Side-chain substitutions in a minibinder against a Porphyromonas helix-turn-helix transcriptional regulator

The binder covers a largely helical surface on its target, a helix-turn-helix transcriptional regulator from Porphyromonas. One stretch of this surface presents proline, leucine and phenylalanine among charged side chains. Another, further along the chain, mixes acidic and aliphatic residues and includes a histidine. The binder, a miniprotein of 82 residues, meets this surface with its helices 1 and 4.

Target sequence: MTTILIQENSVLSNVVRQHVILLPMLNRFGIRLGLGDKSMKAVCEEKGIDIESFLHIANSYIDPSYLKKVRLSPFYPQMMADYLARTNAFYIDAQIPNIEVHMSPLLRDSNDNPSLKLLSRFLGEFKELLLKRIAYDTEVLLPHFRALNERLGQDIKRITLGTPSEETTDKSEELISDIQEVMIKHLSGEFNDNLSYAVLFSLVMIEKDLACNNRLRRRLFFPMLRAMEAELGVEHIK

Starting binder sequence: GRLTELFERALELLIEFVVTGDEDVARRFYETAIEFAEEVGNGSAKVIELERKAREYLDGGDYSVKALIEVFMLLFRVFKAQ

In silico complex, binder last:
């Protein structure tokens, strides 16, 4: 173990100072800036958050290998579904708009810079891919999950996670990574530096969040879903 | 090198297409992507997919920005691996 894991006695403000990428995750649990000196445990008790599940999610953000190393006990499927829904809502309501809020003036103020026009089109393709996945989650995946959870009732406590889902490349994660490299290496012409940094920082933040969300989907959400489907004799949703 | 020249040409053509919408520029972009795939010529799945998509879109006359971006991203991923 080369990364120091977050523990229940960790002071949350110190954790945020070390790992600012956790802020979107904290927001999804209703935890906002103004943390004082409270421990993770204290905050979770105040908010009614299961500390074990919270620490698994938080540590998965700071250590990409965390979920591979940890044996997960049965946990609250409803909390995981809610987390996925809140994550998707945050992409729509905050992170995509944050990219656009900086990209618009960058493009507008750069006198029709052709390189920036291409960047804008790349970002449009990323937005389209991500919104398509969010729509699938909202319209198909989460309703299916909730129906299975309702049918299982208390039997859910007997379900254990099997092996993780097959590794598949998320097209939106791959694209946002490539866009960053193109921007860093191949952006040309005149443009406002500070606005370009703001765009790039917003891309880095959503990419890191999306990568962690994809790990959670592969190693927690889908294995849980498959176990629920097997228990009820339901075909795998794609 | 030659691969860098083809990459830079593909990027320039893509930028020009985004600005002008000129279908001749889009055709030249796809031709450049095919030439790039042939120059790498290593038989990898990514190179095969790059060439296949570029030929498909060129032959089918798909000059949408979406199609060109898809081909460019395949080309970029192959270029990075070199």
């Amino acid at each position: 173990m080369t990364t120091i894991l977050i523990q229940e006695n960790s002071v949350l403000s110190n954790v945020v100072r070390q790992h600012v990428i956790l802020l979107p995750m904290l927001n999804r649990f209703g935890i906002r800036l103004g943390l004082g000196d409270k421990s993770m445990k204290a905050v979770c008790e105040e908010k009614g958050i299961d500390i074990e599940s919270f620490l698994h999610i938080a540590n998965s953000y700071i250590d990409p290998s965390y979920l591979k190393k940890v044996r997960l006990s049965p946990f609250y499927p409803q909390m995981m579904a809610d987390y996925l829904a809140r994550t998707n809502a945050f992409y729509i309501d905050a992170q995509i708009p944050n990219i656009e809020v900086h990209m618009s003036p960058l493009l507008r103020d750069s006198n029709d810079n052709p390189s920036l026009k291409l960047l804008s089109r790349f970002l449009g393709e990323f937005k389209e891919l991500l919104l398509k996945r969010i729509a699938y989650d909202t319209e198909v995946l989460l309703p299916h999950f909730r129906a299975l959870n309702e049918r299982l009732g208390q039997d859910i406590k007997r379900i254990t996670l099997g092996t993780p889902s097959e590794e598949t490349t998320d097209k939106s994660e791959e694209l946002i990574s490539d866009i960053q490299e193109v921007m860093i290496k191949h952006l040309s012409g005149e443009f406002n530096d500070n606005l370009s940094y703001a765009v790039l920082f917003s891309l880095v933040m959503i990419e890191k969040d999306l990568a962690c969300n994809n790990r959670l989907r592969r190693r927690l959400f889908f294995p849980m879903l498959r176990a629920m489907e097997a228990e009820l004799g339901v075909e795998h949703i794609k | 090198g030659r691969l860098t020249e083809l990459f830079e040409r593909a990027l320039e053509l893509l930028i020009e297409f985004v600005v002008t919408g000129d279908e001749d520029v889009a055709r030249r972009f796809y031709e450049t992507a095919i030439e790039f795939a042939e120059e790498v010529g290593n038989g990898s799945a990514k190179v095969i997919e790059l060439e296949r998509k570029a030929r498909e879109y060129l032959d089918g006359g798909d000059y949408s920005v979406k199609a060109l971006i898809e081909v460019f991203m395949l080309l970029f991923r192959v270029f990075k691996a070199q």

All structures and effects described here come from computational prediction and assessment of the interface, not from measurement. Each design makes one substitution in the template, meaning the best binder so far, and is compared with it. The starting binder is the first template.

1. V65E, in helix 4, makes the modelled interaction stronger. The original valine rests against target R121. Glutamate keeps that contact and adds a salt bridge to the arginine, although binder K66 stops packing against target E125. The likely advantage is that glutamate's methylene groups can lie along the arginine while its carboxylate pairs with the positive charge. This design becomes the template.

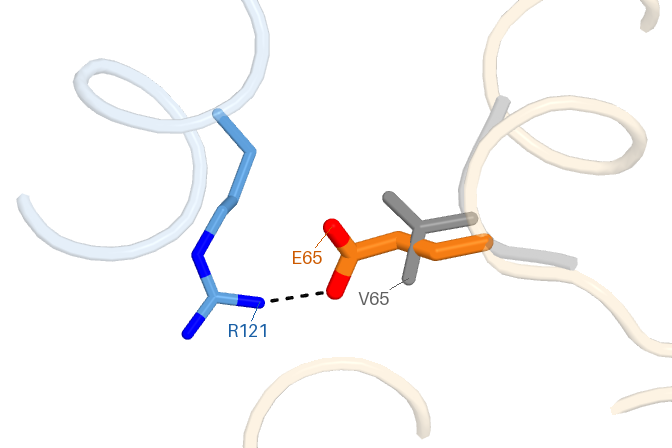
V65E beside target R121, with the old side chain in gray, the new one in orange and the target in blue. Dashes in these pictures mark polar contacts in a single prediction; the discussion ignores those that don't recur across predictions.

2. F72L, also in helix 4, is computed to be strongly unfavorable. In the template, binder F72 lies against target F122. With leucine, the complex cannot be predicted with confidence, so its contacts are unknown. Leucine is still hydrophobic, which suggests that the size or flat shape of the ring matters here. F72 is retained.

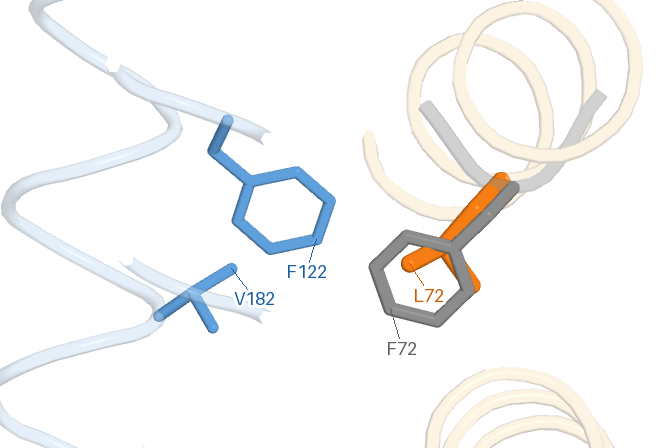
F72L, shown with target F122 and V182.

3. With I69F in helix 4, the modelled interaction gets weaker. Isoleucine sits against target R121, F122 and E125. Phenylalanine keeps R121 and F122 but exchanges E125 for L118. Elsewhere, binder M73 gains contact with target D178, and binder F76 with target H186. These additions do not compensate, perhaps because the larger ring alters how the helix sits. The template keeps I69.

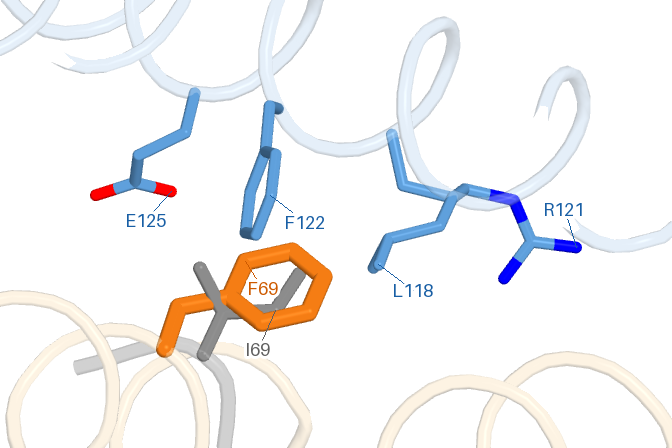
I69F among target L118, R121, F122 and E125.

4. I69W places tryptophan at the same position, and the modelled interaction gets much weaker. No reliable binding arrangement emerges to replace the packing of isoleucine against target R121, F122 and E125. Taken with I69F, this suggests a space that fits a branched aliphatic side chain and tolerates rings less well as they grow. The substitution is dropped.

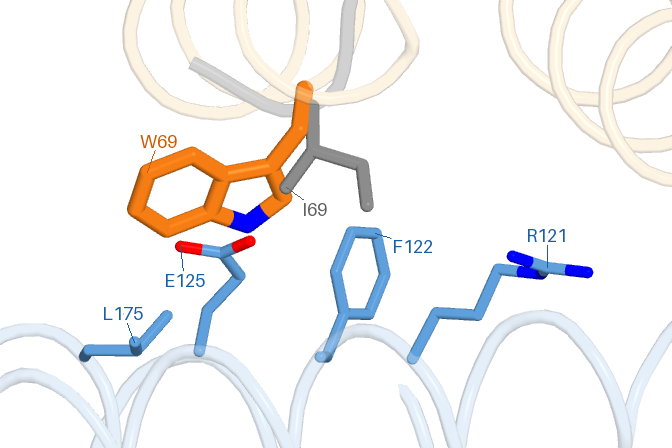
I69W with target R121, F122, E125 and L175.

5. In helix 1, L14K is computed to be highly unfavorable. Leucine touches both L118 and F122 of the target, whereas lysine touches only L118. Lysine's hydrocarbon stem can supply some packing, but its charged tip is probably costly beside these nonpolar residues, and it forms no salt bridge with the target. L14 stays.

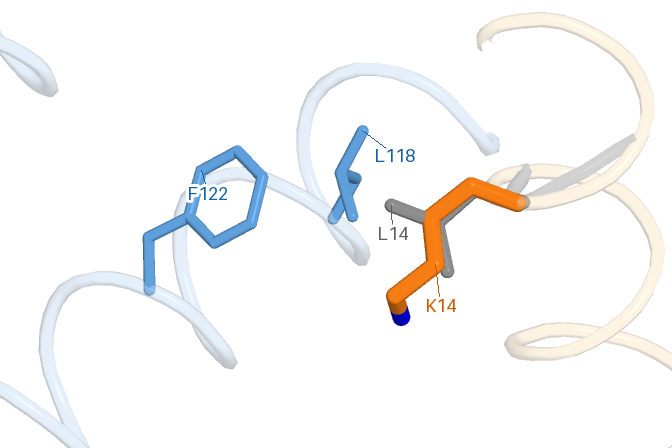
L14K next to target L118 and F122.

6. K80S, in helix 4 near the binder's C terminus, greatly weakens the modelled interaction. Lysine forms salt bridges with target D178 and E181 and also lies along E181. Serine only grazes E181. Being short and neutral, it seems to lack both the reach and the charge for this acidic patch, and the template keeps K80.

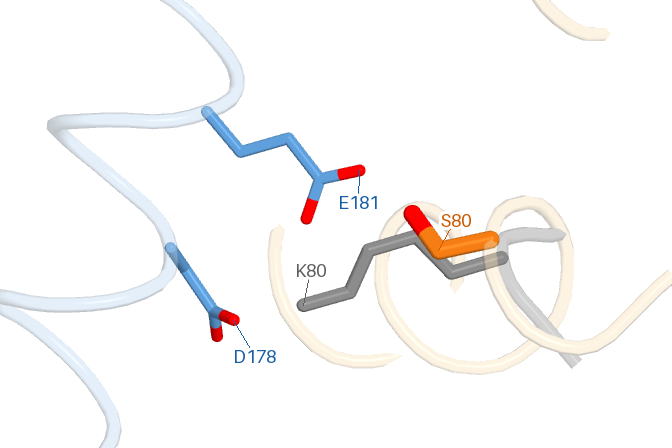
K80S with target D178 and E181.

7. The helix 1 substitution F7T leaves the modelled interaction far weaker. Phenylalanine leans on target H186, but threonine makes no lasting contact with the target. Helix 4 is affected too: binder R77 trades its salt bridge with target E174 for a hydrogen bond to that residue's backbone, while binder M73 and F76 pick up target D178 and H186, respectively. These adjustments apparently cannot replace the ring at position 7, and F7 remains.

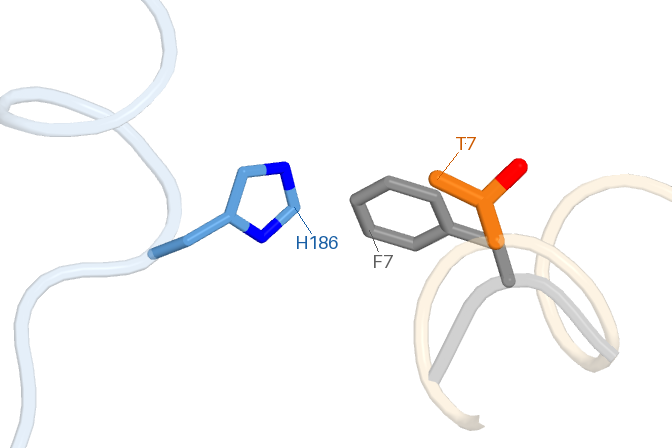
F7T and target H186.

8. I15E, in helix 1, is computed to be favorable. Isoleucine contacts target P114 and L118. Glutamate preserves both contacts and also reaches target S115, while binder V18 loses touch with target R121. No new salt bridge appears. A plausible reading is that this site suits a side chain with a stem that packs and a polar end that can stay in water. The template now carries both V65E and I15E.

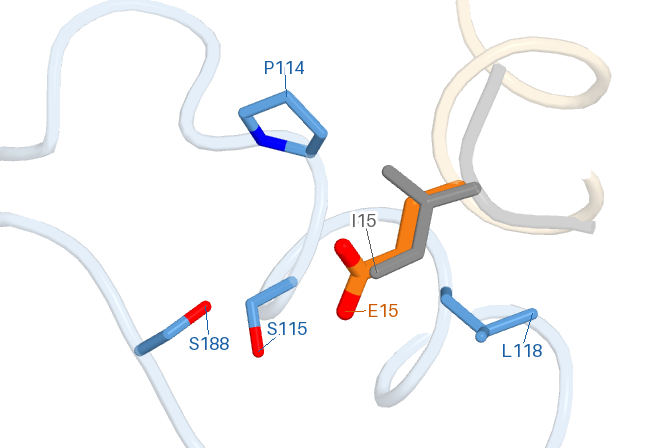
I15E, shown with target P114, S115, L118 and S188.

9. One turn along helix 1, V18F makes the modelled interaction much weaker. Valine fits against target K117 and L118, and the residue makes a backbone hydrogen bond with K117. Phenylalanine gives up K117 and lies against L118 and R121. Binder E65 no longer packs against R121, although binder R77 gains packing with target D178. The ring may both disrupt the close approach to K117 and intrude on E65. V18 is kept.

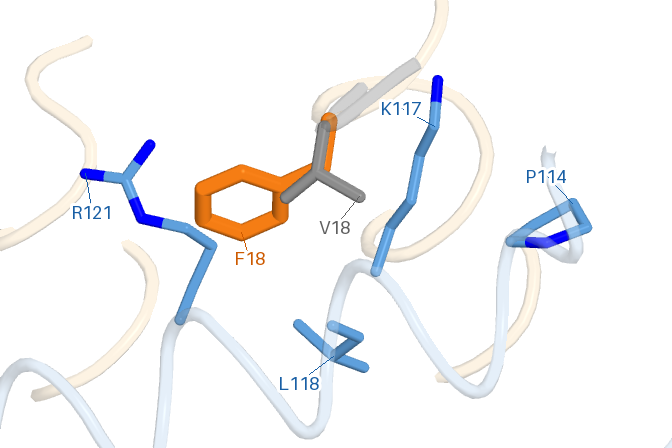
V18F among target P114, K117, L118 and R121.

10. M73S, in helix 4, is computed to be very unfavorable. Methionine spans target F122 and L175, linking the two stretches of the binding surface. Serine scarcely reaches L175 and loses F122 altogether. It probably leaves a gap where a long, flexible, nonpolar side chain fits well, so M73 stays in the template.

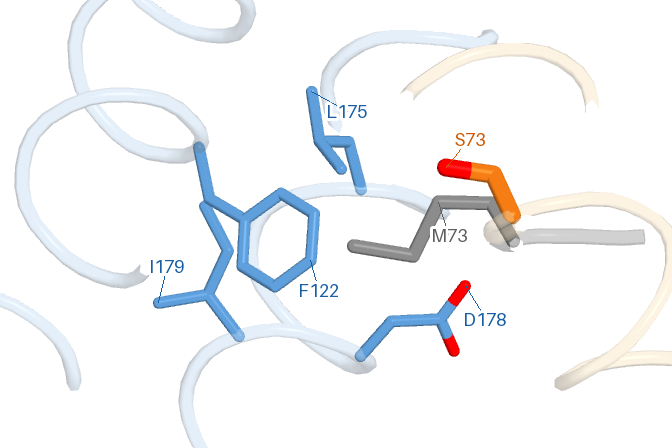
M73S with target F122, L175, D178 and I179.

11. With F76R in helix 4, the modelled interaction becomes weaker. Phenylalanine covers target D178, E181 and V182. Arginine contacts both acids and forms salt bridges with them, but it loses V182, and binder K80 loses its bridge to D178. New packing of binder K66 with target E125, and of binder M73 with D178, does not offset this. Arginine appears to sacrifice hydrophobic contact while competing for a charge that is already paired. F76 is retained.

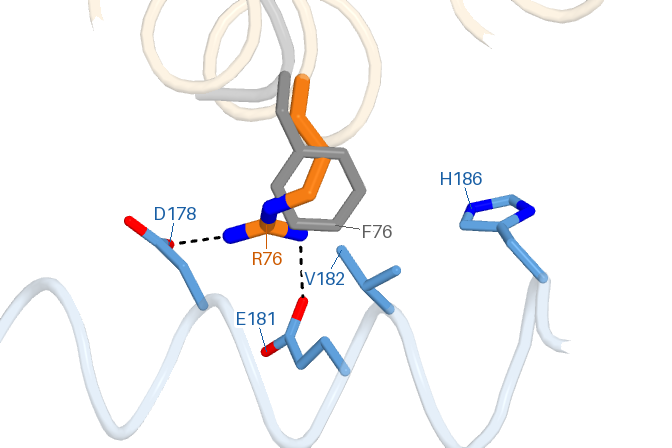
F76R beside target D178, E181, V182 and H186.

12. Back in helix 1, E15H is computed to be unfavorable. Histidine touches target P114, S115 and L118 just as glutamate does, so the contacts do not explain the difference. Charge or side-chain shape may be responsible. The template keeps E15.

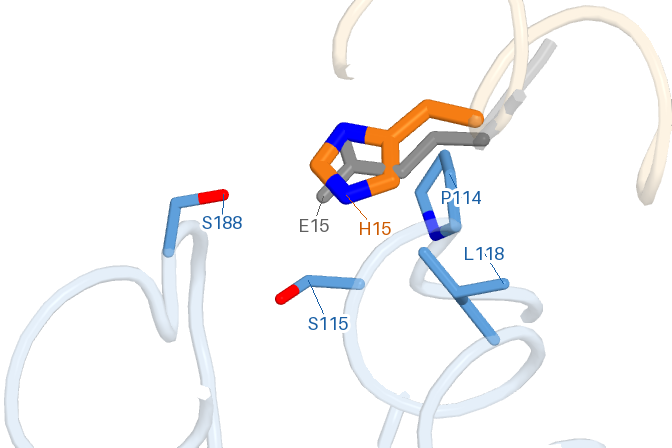
E15H with target P114, S115, L118 and S188.

13. V19F, in helix 1, gives a weaker modelled interaction. Valine touches only target P114, while phenylalanine extends to target D112 and K117 as well. Binder V18 also regains target R121, and binder R77 packs against target D178. The added contacts leave the decline unexplained, though a large nonpolar ring might hinder the hydration of its charged neighbors. V19 stays.

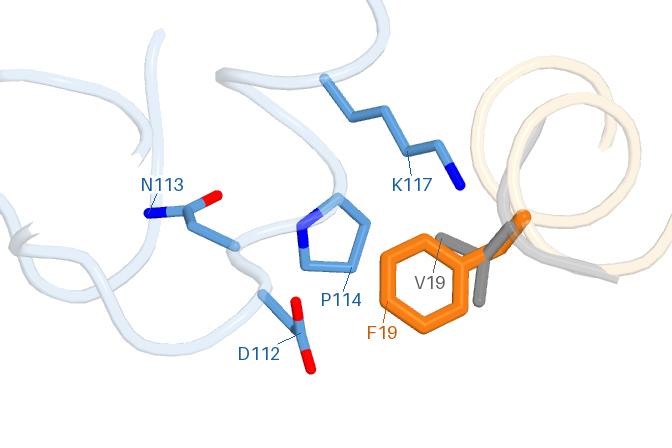
V19F near target D112, N113, P114 and K117.

14. F76K puts lysine into helix 4 and is computed to be unfavorable. Lysine forms salt bridges with target D178 and E181, but of the ring's packing against D178, E181 and V182, only that with D178 survives. Binder K80 again loses its bridge to D178. The agreement with F76R suggests that covering V182 is worth more here than another positive charge. The template is unchanged.

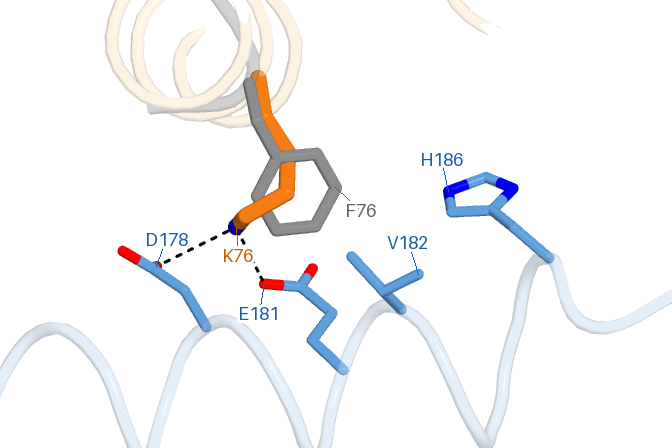
F76K with target D178, E181, V182 and H186.

15. K66H, in helix 4, leaves the modelled interaction about the same. Lysine forms salt bridges with target E125 and E128. Histidine instead rests against E125 and hydrogen bonds to it. The two arrangements seem comparable, possibly because salt bridges contribute little when water competes for the charges. With no clear gain, K66 is kept.

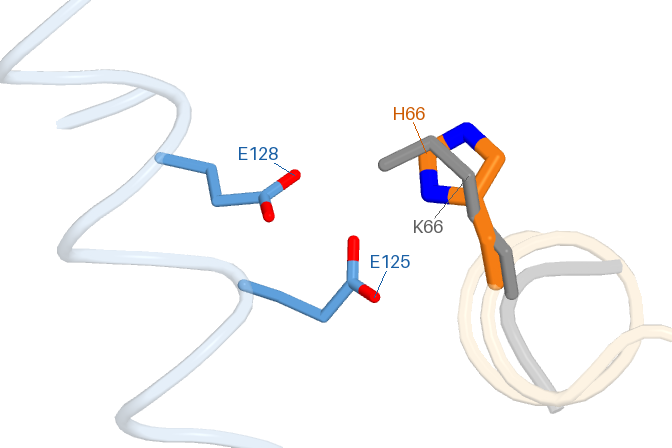
K66H alongside target E125 and E128.

16. With E15A in helix 1, the modelled interaction gets weaker. Alanine keeps the contact with target P114 but loses S115 and L118, while binder V18 recovers its contact with target R121. A methyl group is probably too short for this site. Reach is unlikely to be the whole explanation, however, because histidine matches glutamate's contacts and also falls behind it. E15 remains.

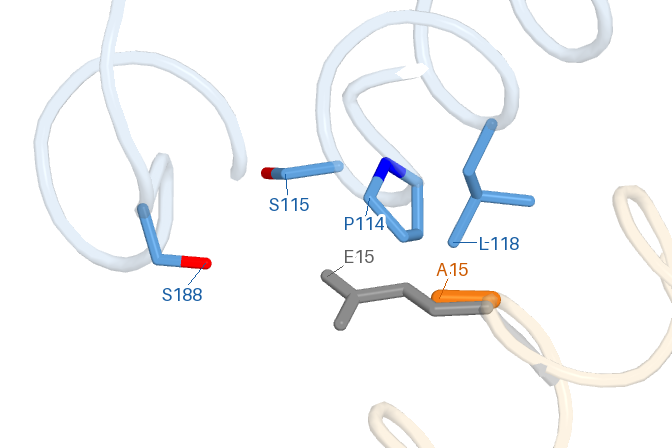
E15A near target P114, S115, L118 and S188.

17. L11T, in helix 1, is computed to be unfavorable. Leucine lies against target H186, whereas threonine has no persistent partner on the target. In helix 4, binder R77 gains packing with target D178, and binder K80 loses packing with target E181. As at position 7, a small polar side chain seems unable to cover the histidine. L11 is retained.

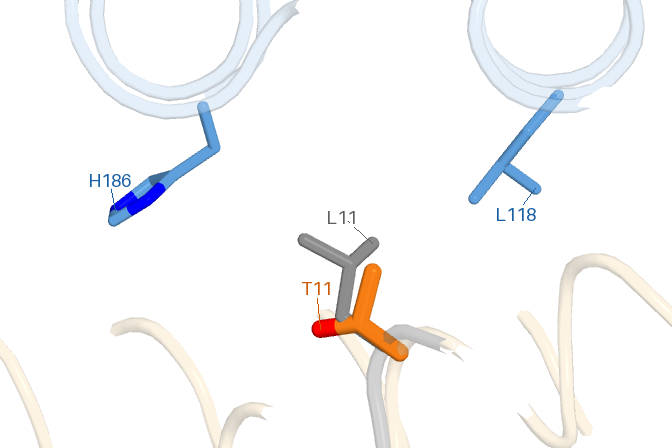
L11T with target L118 and H186.

The best binder overall is design 8, which carries V65E and I15E. Its modelled interaction is much stronger than that of the starting binder, and its interface is predicted with confidence.

Final binder sequence: GRLTELFERALELLEEFVVTGDEDVARRFYETAIEFAEEVGNGSAKVIELERKAREYLDGGDYSEKALIEVFMLLFRVFKAQ

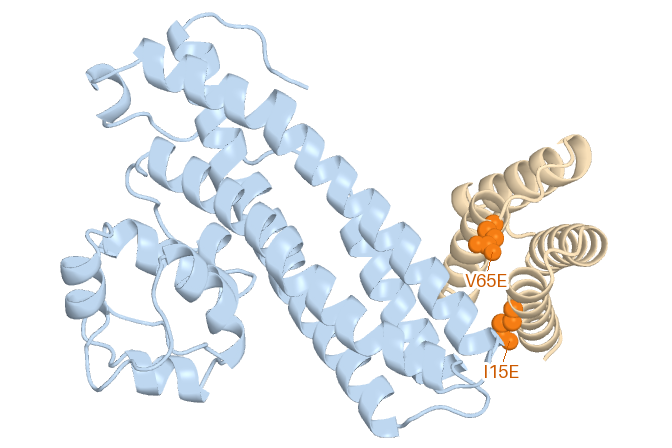
The whole final complex, with the target in pale blue, the binder in pale orange and the substituted side chains E15 and E65 as orange spheres.

The predictions favor a binder that covers this target's nonpolar residues with closely fitted hydrophobic side chains. Binder L14, I69, F72 and M73 gather around target F122, with an aliphatic side chain preferred at 14 and 69, an aromatic ring at 72 and a long nonpolar chain at 73. Binder F7 and L11 supply the bulk to cover target H186, and binder F76 reaches target V182. At binder positions 18 and 19, compact valines are favored over phenylalanine.

Around this core, the predictions favor charged side chains at particular sites: glutamate at binder position 65 to pair with target R121, lysine at 80 to pair with target D178 and E181, and glutamate at 15 against target P114, S115 and L118. Binder position 66 accepts lysine or histidine. Binder R77 bridges target E174 and D178, but no design tests its contribution. The changes computed to be unfavorable, and so best avoided, are smaller side chains at binder positions 7, 11, 72, 73 and 80, aromatic rings at 18, 19 and 69, histidine or alanine in place of E15, and positive charge at 14 or 76, even where that charge brings new salt bridges.